# A minibinder on the helical face of a bacterial stress protein

The surface covered by the binder, on a stress protein from Pseudomonadota, is mostly helical, with a short stretch of strand at one edge. It mixes charged, polar and nonpolar side chains. Every structure and every effect on binding described here comes from computation, not experiment.

Target sequence: MLQHYVFIKYQDHTPADHIDTFIEKMQALKDRIEEIKTLHIGRDELKEARSWDLILDMQFASIEDLRRYQVHPEHQAIMAFNDPHVADVGAIDFGQ

Starting minibinder, 82 residues: SAQYKALSGEETERAIAAIYRVSDAMRRLAEYGARNGSRRRARRMLRRVERMFRRLKRRFPGLEFSFLRADLRRLERRYGRQ

Predicted structure:
Amino acid sequence: MLQHYVFIKYQDHTPADHIDTFIEKMQALKDRIEEIKTLHIGRDELKEARSWDLILDMQFASIEDLRRYQVHPEHQAIMAFNDPHVADVGAIDFGQ
Amino acid sequence: SAQYKALSGEETERAIAAIYRVSDAMRRLAEYGARNGSRRRARRMLRRVERMFRRLKRRFPGLEFSFLRADLRRLERRYGRQ
């Protein structure tokens, strides 16, 4: 089992509706991409200078399944929707 | 908004293999630099990684590689020109 964490920071003045829509799209994806074993999304509440805006907490059976997810057309569409507003991305990947 | 087309099974396998090659090259650069490797060699490795990423985008122009682009930007900041 692969644990996949993604941290997202958005550009200044990103509409709140954009972030809400991204969360909705990602949550719907769980039922459409079988490679996604678990999906949890957290929104930062402290809003400090060091804070990220979102965390994606995902599990996959393997790195190969993560790569299949990454090229999946529905995930690709979400990336195209989200990427113009993204300022930074962090990630941690490890086996469990 | 545009819908992305599903790749054929063969195209999917080729895309995954290409992603592995680019990701592995990025990982090797990061590991080399973390061991206080030569900056000159790290910059050379970075240029190779940049070429590999450009080729990946040309081979699969309908795919988004934002996860690799994010990695590349970090490597460029760390090992690129001042």
């Amino acid at each position: 089992m692969l644990q996949h964490y993604v941290f997202i920071k958005y550009q200044d003045h990103t509409p709140a509706d954009h972030i809400d829509t991204f969360i909705e799209k990602m949550q719907a994806l769980k039922d459409r991409i079988e490679e996604i074993k678990t999906l949890h999304i957290g929104r930062d509440e402290l809003k400090e200078a060091r804070s990220w805006d979102l965390i994606l907490d995902m599990q996959f059976a393997s790195i190969e399944d993560l790569r299949r997810y990454q090229v999946h057309p529905e995930h690709q569409a979400i990336m195209a929707f989200n990427d113009p507003h993204v300022a930074d991305v962090g990630a941690i990947d490890f086996g469990q | 908004s545009a819908q992305y087309k599903a790749l054929s099974g063969e195209e999917t396998e080729r895309a995954i293999a290409a992603i592995y090659r680019v990701s592995d090259a990025m990982r090797r650069l990061a590991e080399y630099g973390a061991r206080n490797g030569s900056r000159r060699r790290a910059r050379r490795m970075l240029r190779r990684v940049e070429r590999m990423f450009r080729r990946l985008k040309r081979r699969f122009p309908g795919l988004e590689f934002s996860f690799l682009r994010a990695d590349l930007r970090r490597l460029e900041r760390r090992y690129g020109r001042q």

Each design makes two swaps in the current lead, the best binder so far, and is compared with it. Swapped residues always belong to the binder.

## The first helix and the loops

The first design is Ile16Tyr + Phe65Trp. Ile16, in helix 1, lies against target Arg67 and Arg68, while loop residue Phe65 has no lasting contact. Swapped into the starting binder, the pair is predicted to impair binding. No reliable placement on the target emerges, so contacts cannot explain the loss.

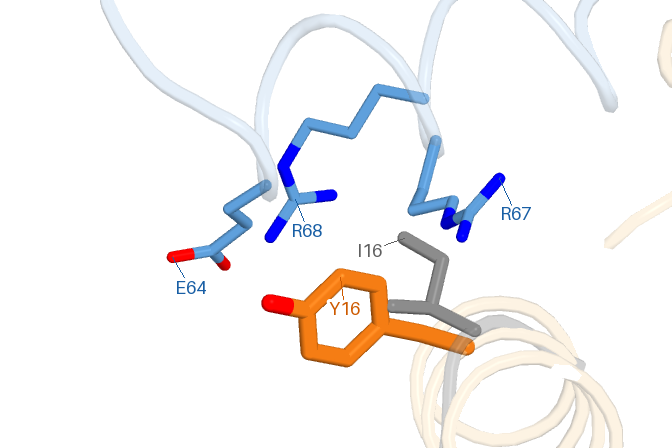
Ile16Tyr, overlaid on the earlier design's pose, near target Glu64, Arg67 and Arg68, with the old side chain gray, the new one orange and target residues blue. Only one of the repeated predictions is pictured each time, with dashes for its possible hydrogen bonds; the discussion ignores those that don't recur across predictions.

Tyr4Ala + Leu63Ile alters two loops. Tyr4 covers target Pro73, Gln76, Ala77 and Ala80, and Leu63 meets target Val71 and Gln76. The variant is likely to bind about as well as the current lead. Ala4 retains only target Pro73 and Ala77, and Ile63 only Val71, suggesting that some of this packing is dispensable.

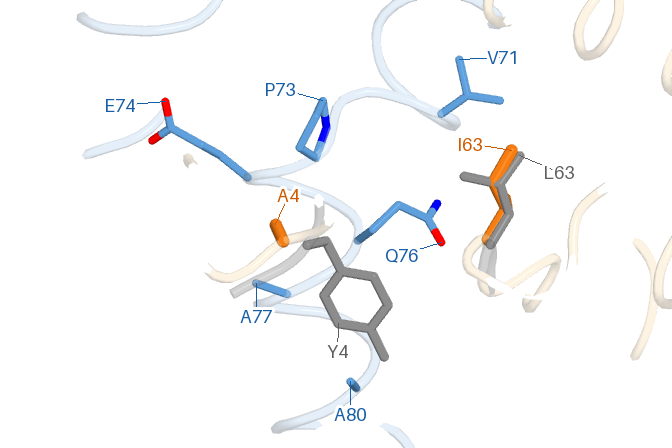
Tyr4Ala + Leu63Ile beside target Val71, Pro73, Gln76, Ala77 and Ala80.

Leu63Pro + Phe67Gln replaces the same leucine and a helix 3 ring that rests on target Gln70. The prediction is that it binds worse. Its position on the target is uncertain, leaving the cause unresolved.

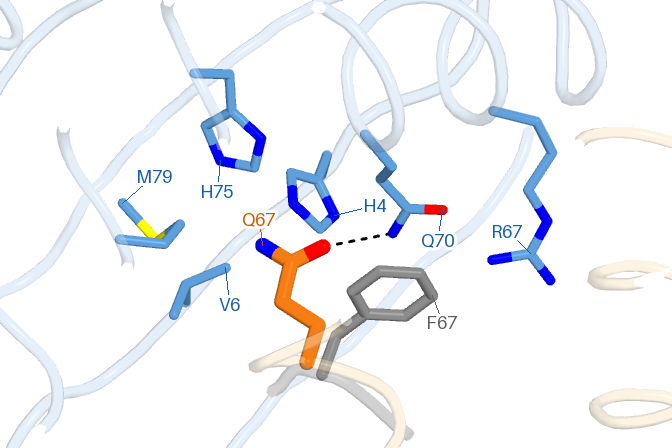
Phe67Gln near target Arg67, Gln70, His75 and Met79.

Tyr4Phe + Glu64Leu removes the hydroxyl from the ring over target Pro73 and replaces a loop glutamate. That glutamate hydrogen-bonds through its backbone to target Gln76 but sits near the like-charged target Asp83. The pair greatly strengthens predicted binding and becomes the current lead. Phe4 keeps the tyrosine's contacts, while Leu64 keeps the backbone bond and adds packing against target Met79 and Ala80. Trading repulsion for nonpolar contact plausibly helps, although neither swap is tested alone.

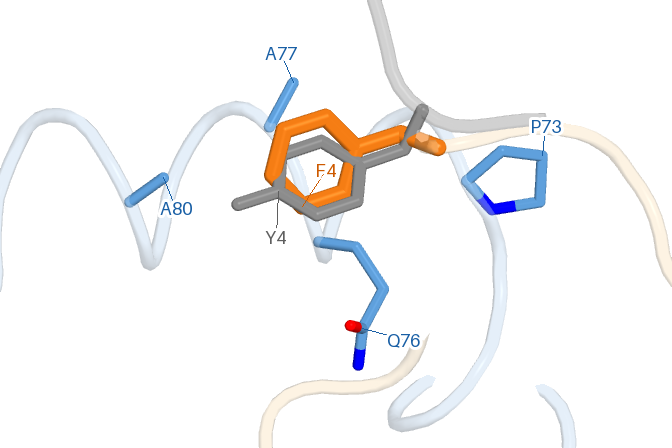
Tyr4Phe with target Pro73, Gln76, Ala77 and Ala80.

## The strand edge and the loop before helix 3

In Thr12Glu + Arg74Gln, the helix 1 threonine only grazes target Arg68 and Val71. The helix 3 arginine forms a salt bridge with target Asp88 and a hydrogen bond to the backbone of target Val89. Modelled binding improves, and both swaps are carried forward. Glu12 lies along target Arg68 and pairs with its charge, whereas Gln74 scarcely reaches the strand. The new salt bridge may matter more than the old one.

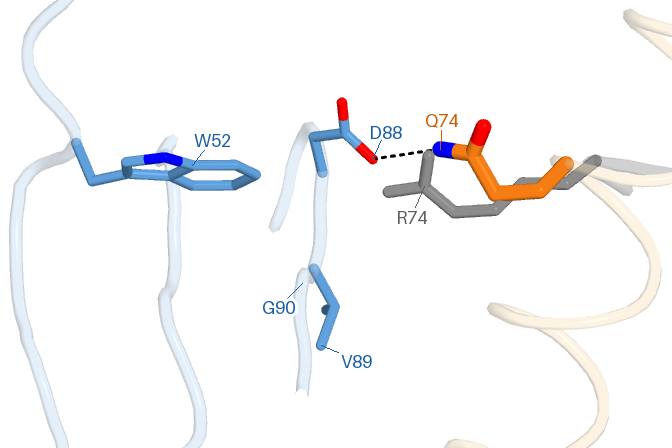
Arg74Gln near target Asp88 and Val89.

Leu64Asn + Gln74Arg replaces the leucine on target Met79 and Ala80 and restores the arginine at the lightly touched strand. This binder is a far weaker predicted hit than the current lead. Arg74 regains its bonds and Asn64 hydrogen-bonds to target Asp83, but the leucine's packing disappears, as does that of Glu12. The added polar bonds apparently cannot compensate.

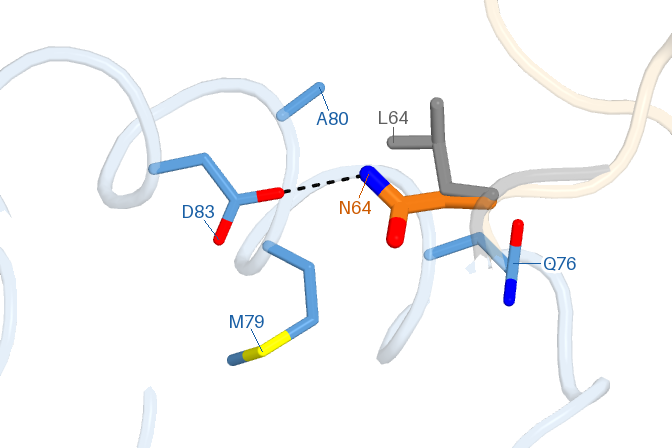
Leu64Asn among target Gln76, Met79, Ala80 and Asp83.

Leu63Pro + Leu64Ile changes both loop leucines, which together span target Val71, Gln76, Met79 and Ala80. Swapped into the current lead, the pair sharply impairs computed binding. Pro63 shifts to target Ala80 and Ile64 packs only against Gln76, while helix 1 loses contacts too. Nonpolar character alone seems insufficient, since side-chain shape and loop geometry probably matter as well.

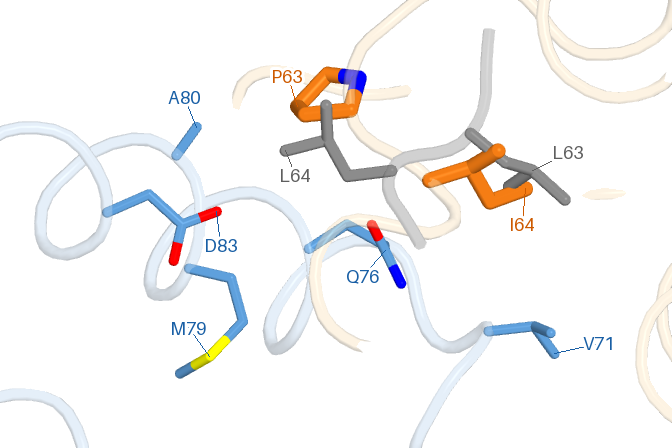
Leu63Pro + Leu64Ile with target Val71, Gln76, Met79 and Ala80.

## Around the target's arginines

Ala2Glu + Ala15Val changes a loop position and a helix 1 position, neither in steady contact with the target. The variant is expected to bind about as well as the current lead. Glu2 remains out of contact, Val15 just brushes target Val71, and binder Tyr20 slips off target Arg67. Both swapped positions appear peripheral.

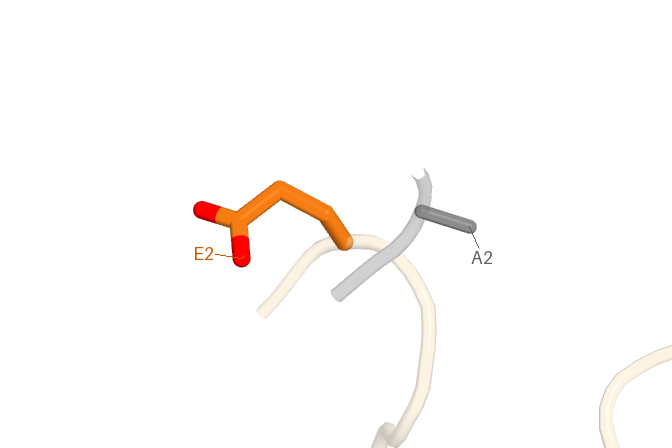
Ala2Glu, with no target residue close enough to draw.

Tyr20Trp + Leu64Asp replaces the leucine on target Met79 and Ala80 along with a helix 1 tyrosine. That tyrosine leans on target Ile63 and Arg67 and hydrogen-bonds to the backbone of target Glu64. The model has this variant binding much worse. Trp20 keeps only target Ile63, and Asp64 gives up the packing while returning negative charge near target Asp83, a likely liability.

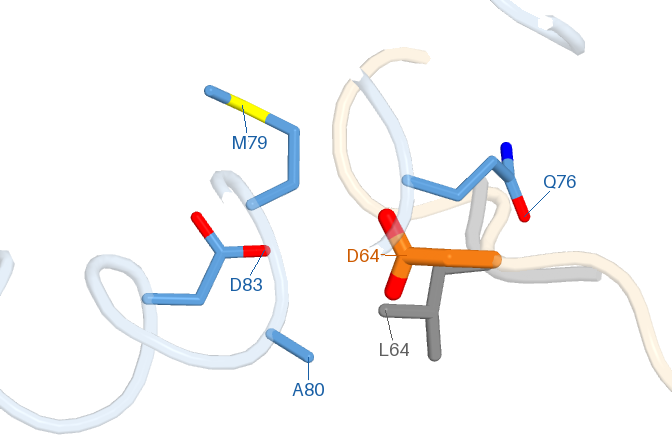
Leu64Asp near target Met79, Ala80 and Asp83.

Lys5Ile + Ile19Glu alters a loop lysine that skims target Pro73 and a helix 1 isoleucine set against target Arg67. The pair greatly weakens predicted binding. Ile5 stays marginal, and Glu19 exchanges packing for a salt bridge with that arginine. Burying a carboxylate may cost more in lost hydration than the bridge repays.

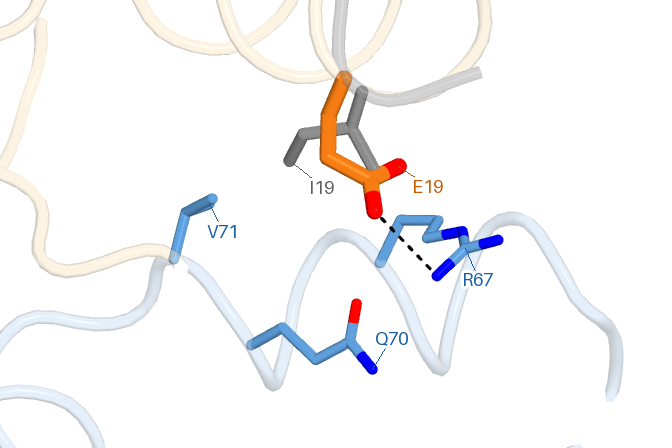
Ile19Glu beside target Arg67, Gln70 and Val71.

Ile16Val + Tyr20His shrinks the residue on target Arg67 and Arg68 and the ring spanning target Ile63, Glu64 and Arg67. Computed binding is preserved, and the current lead stays. Val16 holds both arginines, while His20 touches only target Ile63, so the tyrosine's other contacts seem expendable.

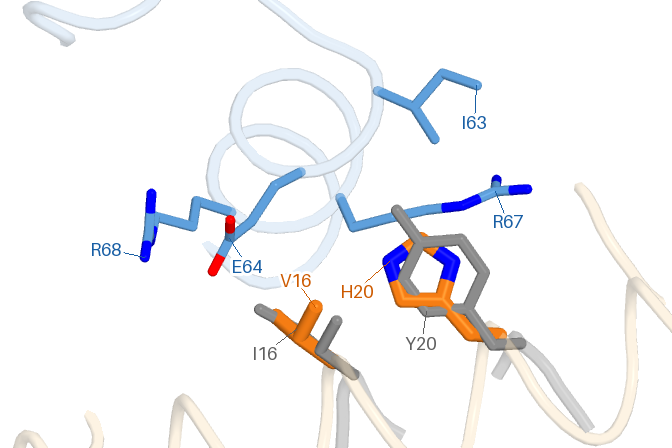
Ile16Val + Tyr20His with target Ile63, Glu64, Arg67 and Arg68.

Tyr20Asp + Glu50Arg replaces the same tyrosine and a helix 2 glutamate with no steady target contact. This binder is a stronger predicted hit and becomes the current lead. Asp20 trades the ring's contacts for a salt bridge with target Arg67, while Arg50 makes no lasting contact. Pairing that charge while Ile19 keeps its packing is a plausible explanation, though an indirect effect of Arg50 remains possible.

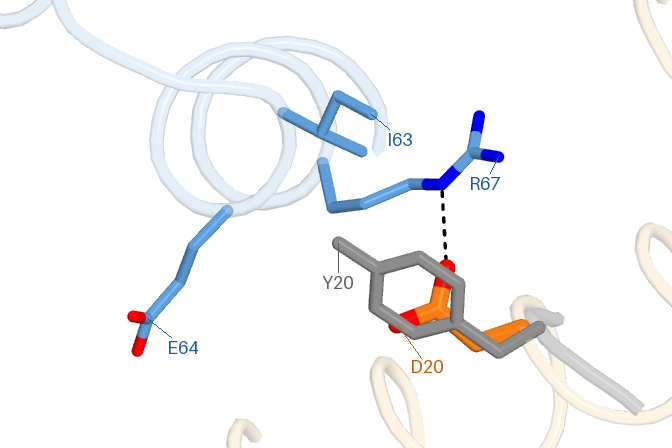
Tyr20Asp near target Ile63, Glu64 and Arg67.

Ala6Leu + Glu12Asp enlarges a loop alanine now resting on target Pro73 and shortens the partner of target Arg68. Introduced into the current lead, the pair severely impairs modelled binding. Both Leu6 and Phe4 lose target Pro73, and Asp12 merely grazes target Val71. Aspartate has the same charge as glutamate but probably lacks the reach.

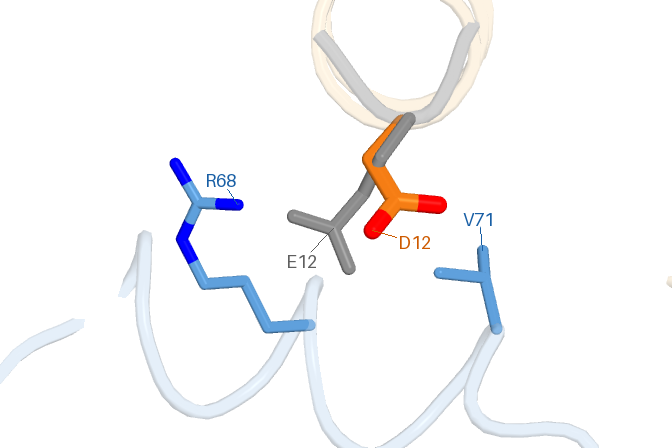
Glu12Asp beside target Arg68 and Val71.

## The patch around target Gln70

Leu64Thr + Phe67Gln puts polar residues in place of those covering target Met79, Ala80 and Gln70. The variant is likely to bind far less avidly than the current lead. Thr64 retains only its backbone bond, and Gln67 hardly meets target Gln70. Binder Ser66 picks up target Met79 and Gln74 bonds to target Asp88, apparently too little to offset the lost packing.

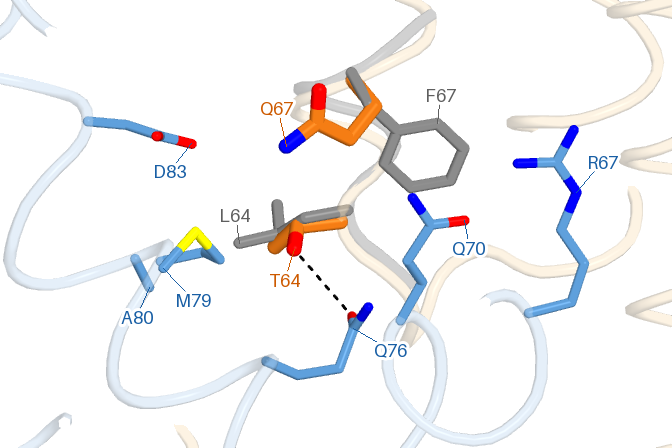
Leu64Thr + Phe67Gln with target Gln70, Gln76, Met79 and Ala80.

Ile19Arg + Phe67Glu places charges where the binder presses on target Arg67 and Gln70. The calculation says it binds worse. Both new side chains still pack there, but Arg19 brings like charges together, and binder Ser23 loses its hydrogen bond to target Arg67. Repulsion may outweigh the packing gained elsewhere.

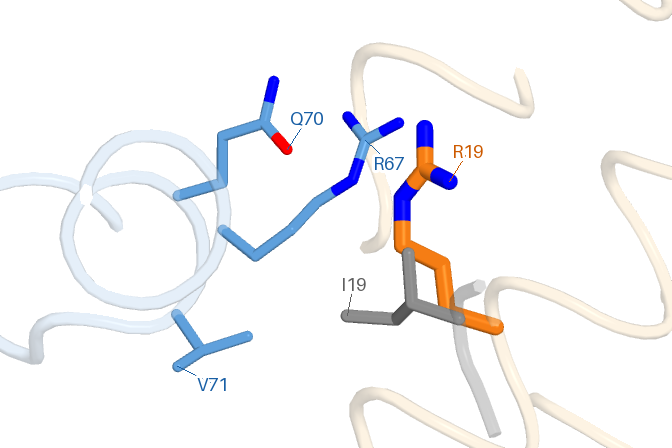
Ile19Arg near target Arg67, Gln70 and Val71.

Ile19Glu + Leu63Asn removes nonpolar contacts with target Arg67, Val71 and Gln76. The pair weakens predicted binding by a wide margin. No trustworthy arrangement of the complex is found, so contacts offer no explanation, though the result echoes the earlier design with Glu19.

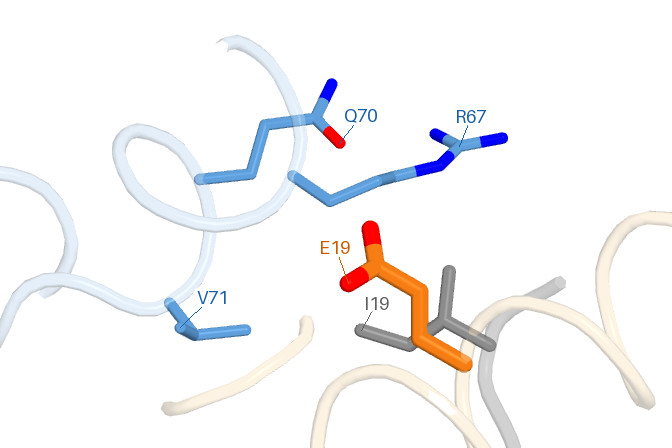
Ile19Glu with target Arg67, Gln70 and Val71.

Glu12Asp + Phe67Ile changes the glutamate paired with target Arg68 and the ring on target Gln70. Expected binding is heavily impaired. Asp12 again makes no salt bridge, Ile67 only brushes target Gln70, and Phe4 leaves target Pro73. Both replacements may simply be too short.

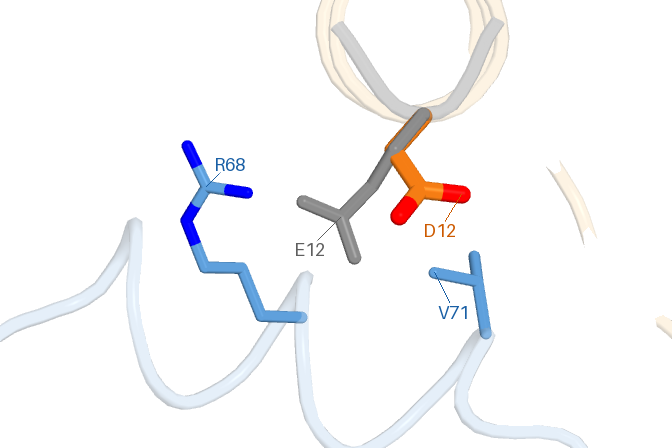
Glu12Asp near target Arg68 and Val71.

Ile19Leu + Phe67Asp alters the isoleucine against target Arg67 and that same ring. This binder is a weaker predicted hit than the current lead. Leu19 keeps the packing and Asp67 hydrogen-bonds to target Gln70, but Leu63 loses target Gln76. A hydrogen bond may be a poor substitute for the ring's broad contact.

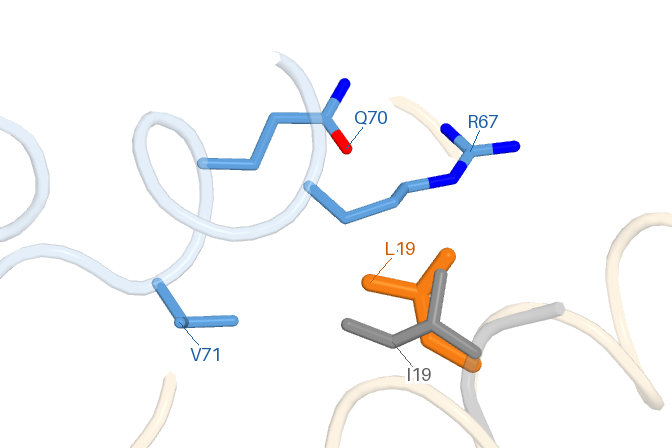
Ile19Leu beside target Arg67, Gln70 and Val71.

## The whole interface

The best design carries Tyr4Phe + Thr12Glu + Tyr20Asp + Glu50Arg + Glu64Leu + Arg74Gln. It is predicted to bind far better than the starting binder, with a confidently modelled interface.

Final sequence: SAQFKALSGEEEERAIAAIDRVSDAMRRLAEYGARNGSRRRARRMLRRVRRMFRRLKRRFPGLLFSFLRADLRQLERRYGRQ

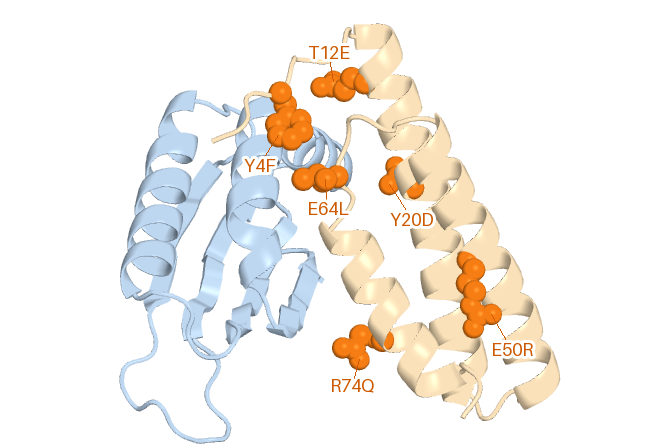
The final complex, with the target pale blue, the binder pale orange and side chains that differ from the start as orange spheres.

Although paired swaps leave individual contributions uncertain, the predictions favor a nonpolar center flanked by charge pairs. They prefer leucine at binder position 64, over target Met79 and Ala80, and phenylalanine at 67, on target Gln70. Leucine or isoleucine suits position 63, and Phe4 and a small Ala6 cover target Pro73.

Along helix 1, they favor glutamate at 12 for target Arg68 and aspartate at 20 for target Arg67, with nonpolar Ile16 and Ile19 packing between them. Binder Ser23 also bonds to target Arg67, while Ser66 and Arg69 engage target Asp83. The salt bridge to the strand appears optional.

The predictions argue against polar or acidic residues at binder position 64, proline at 63, either charge at 19, a shortened acid at 12 and loss of the ring at 67.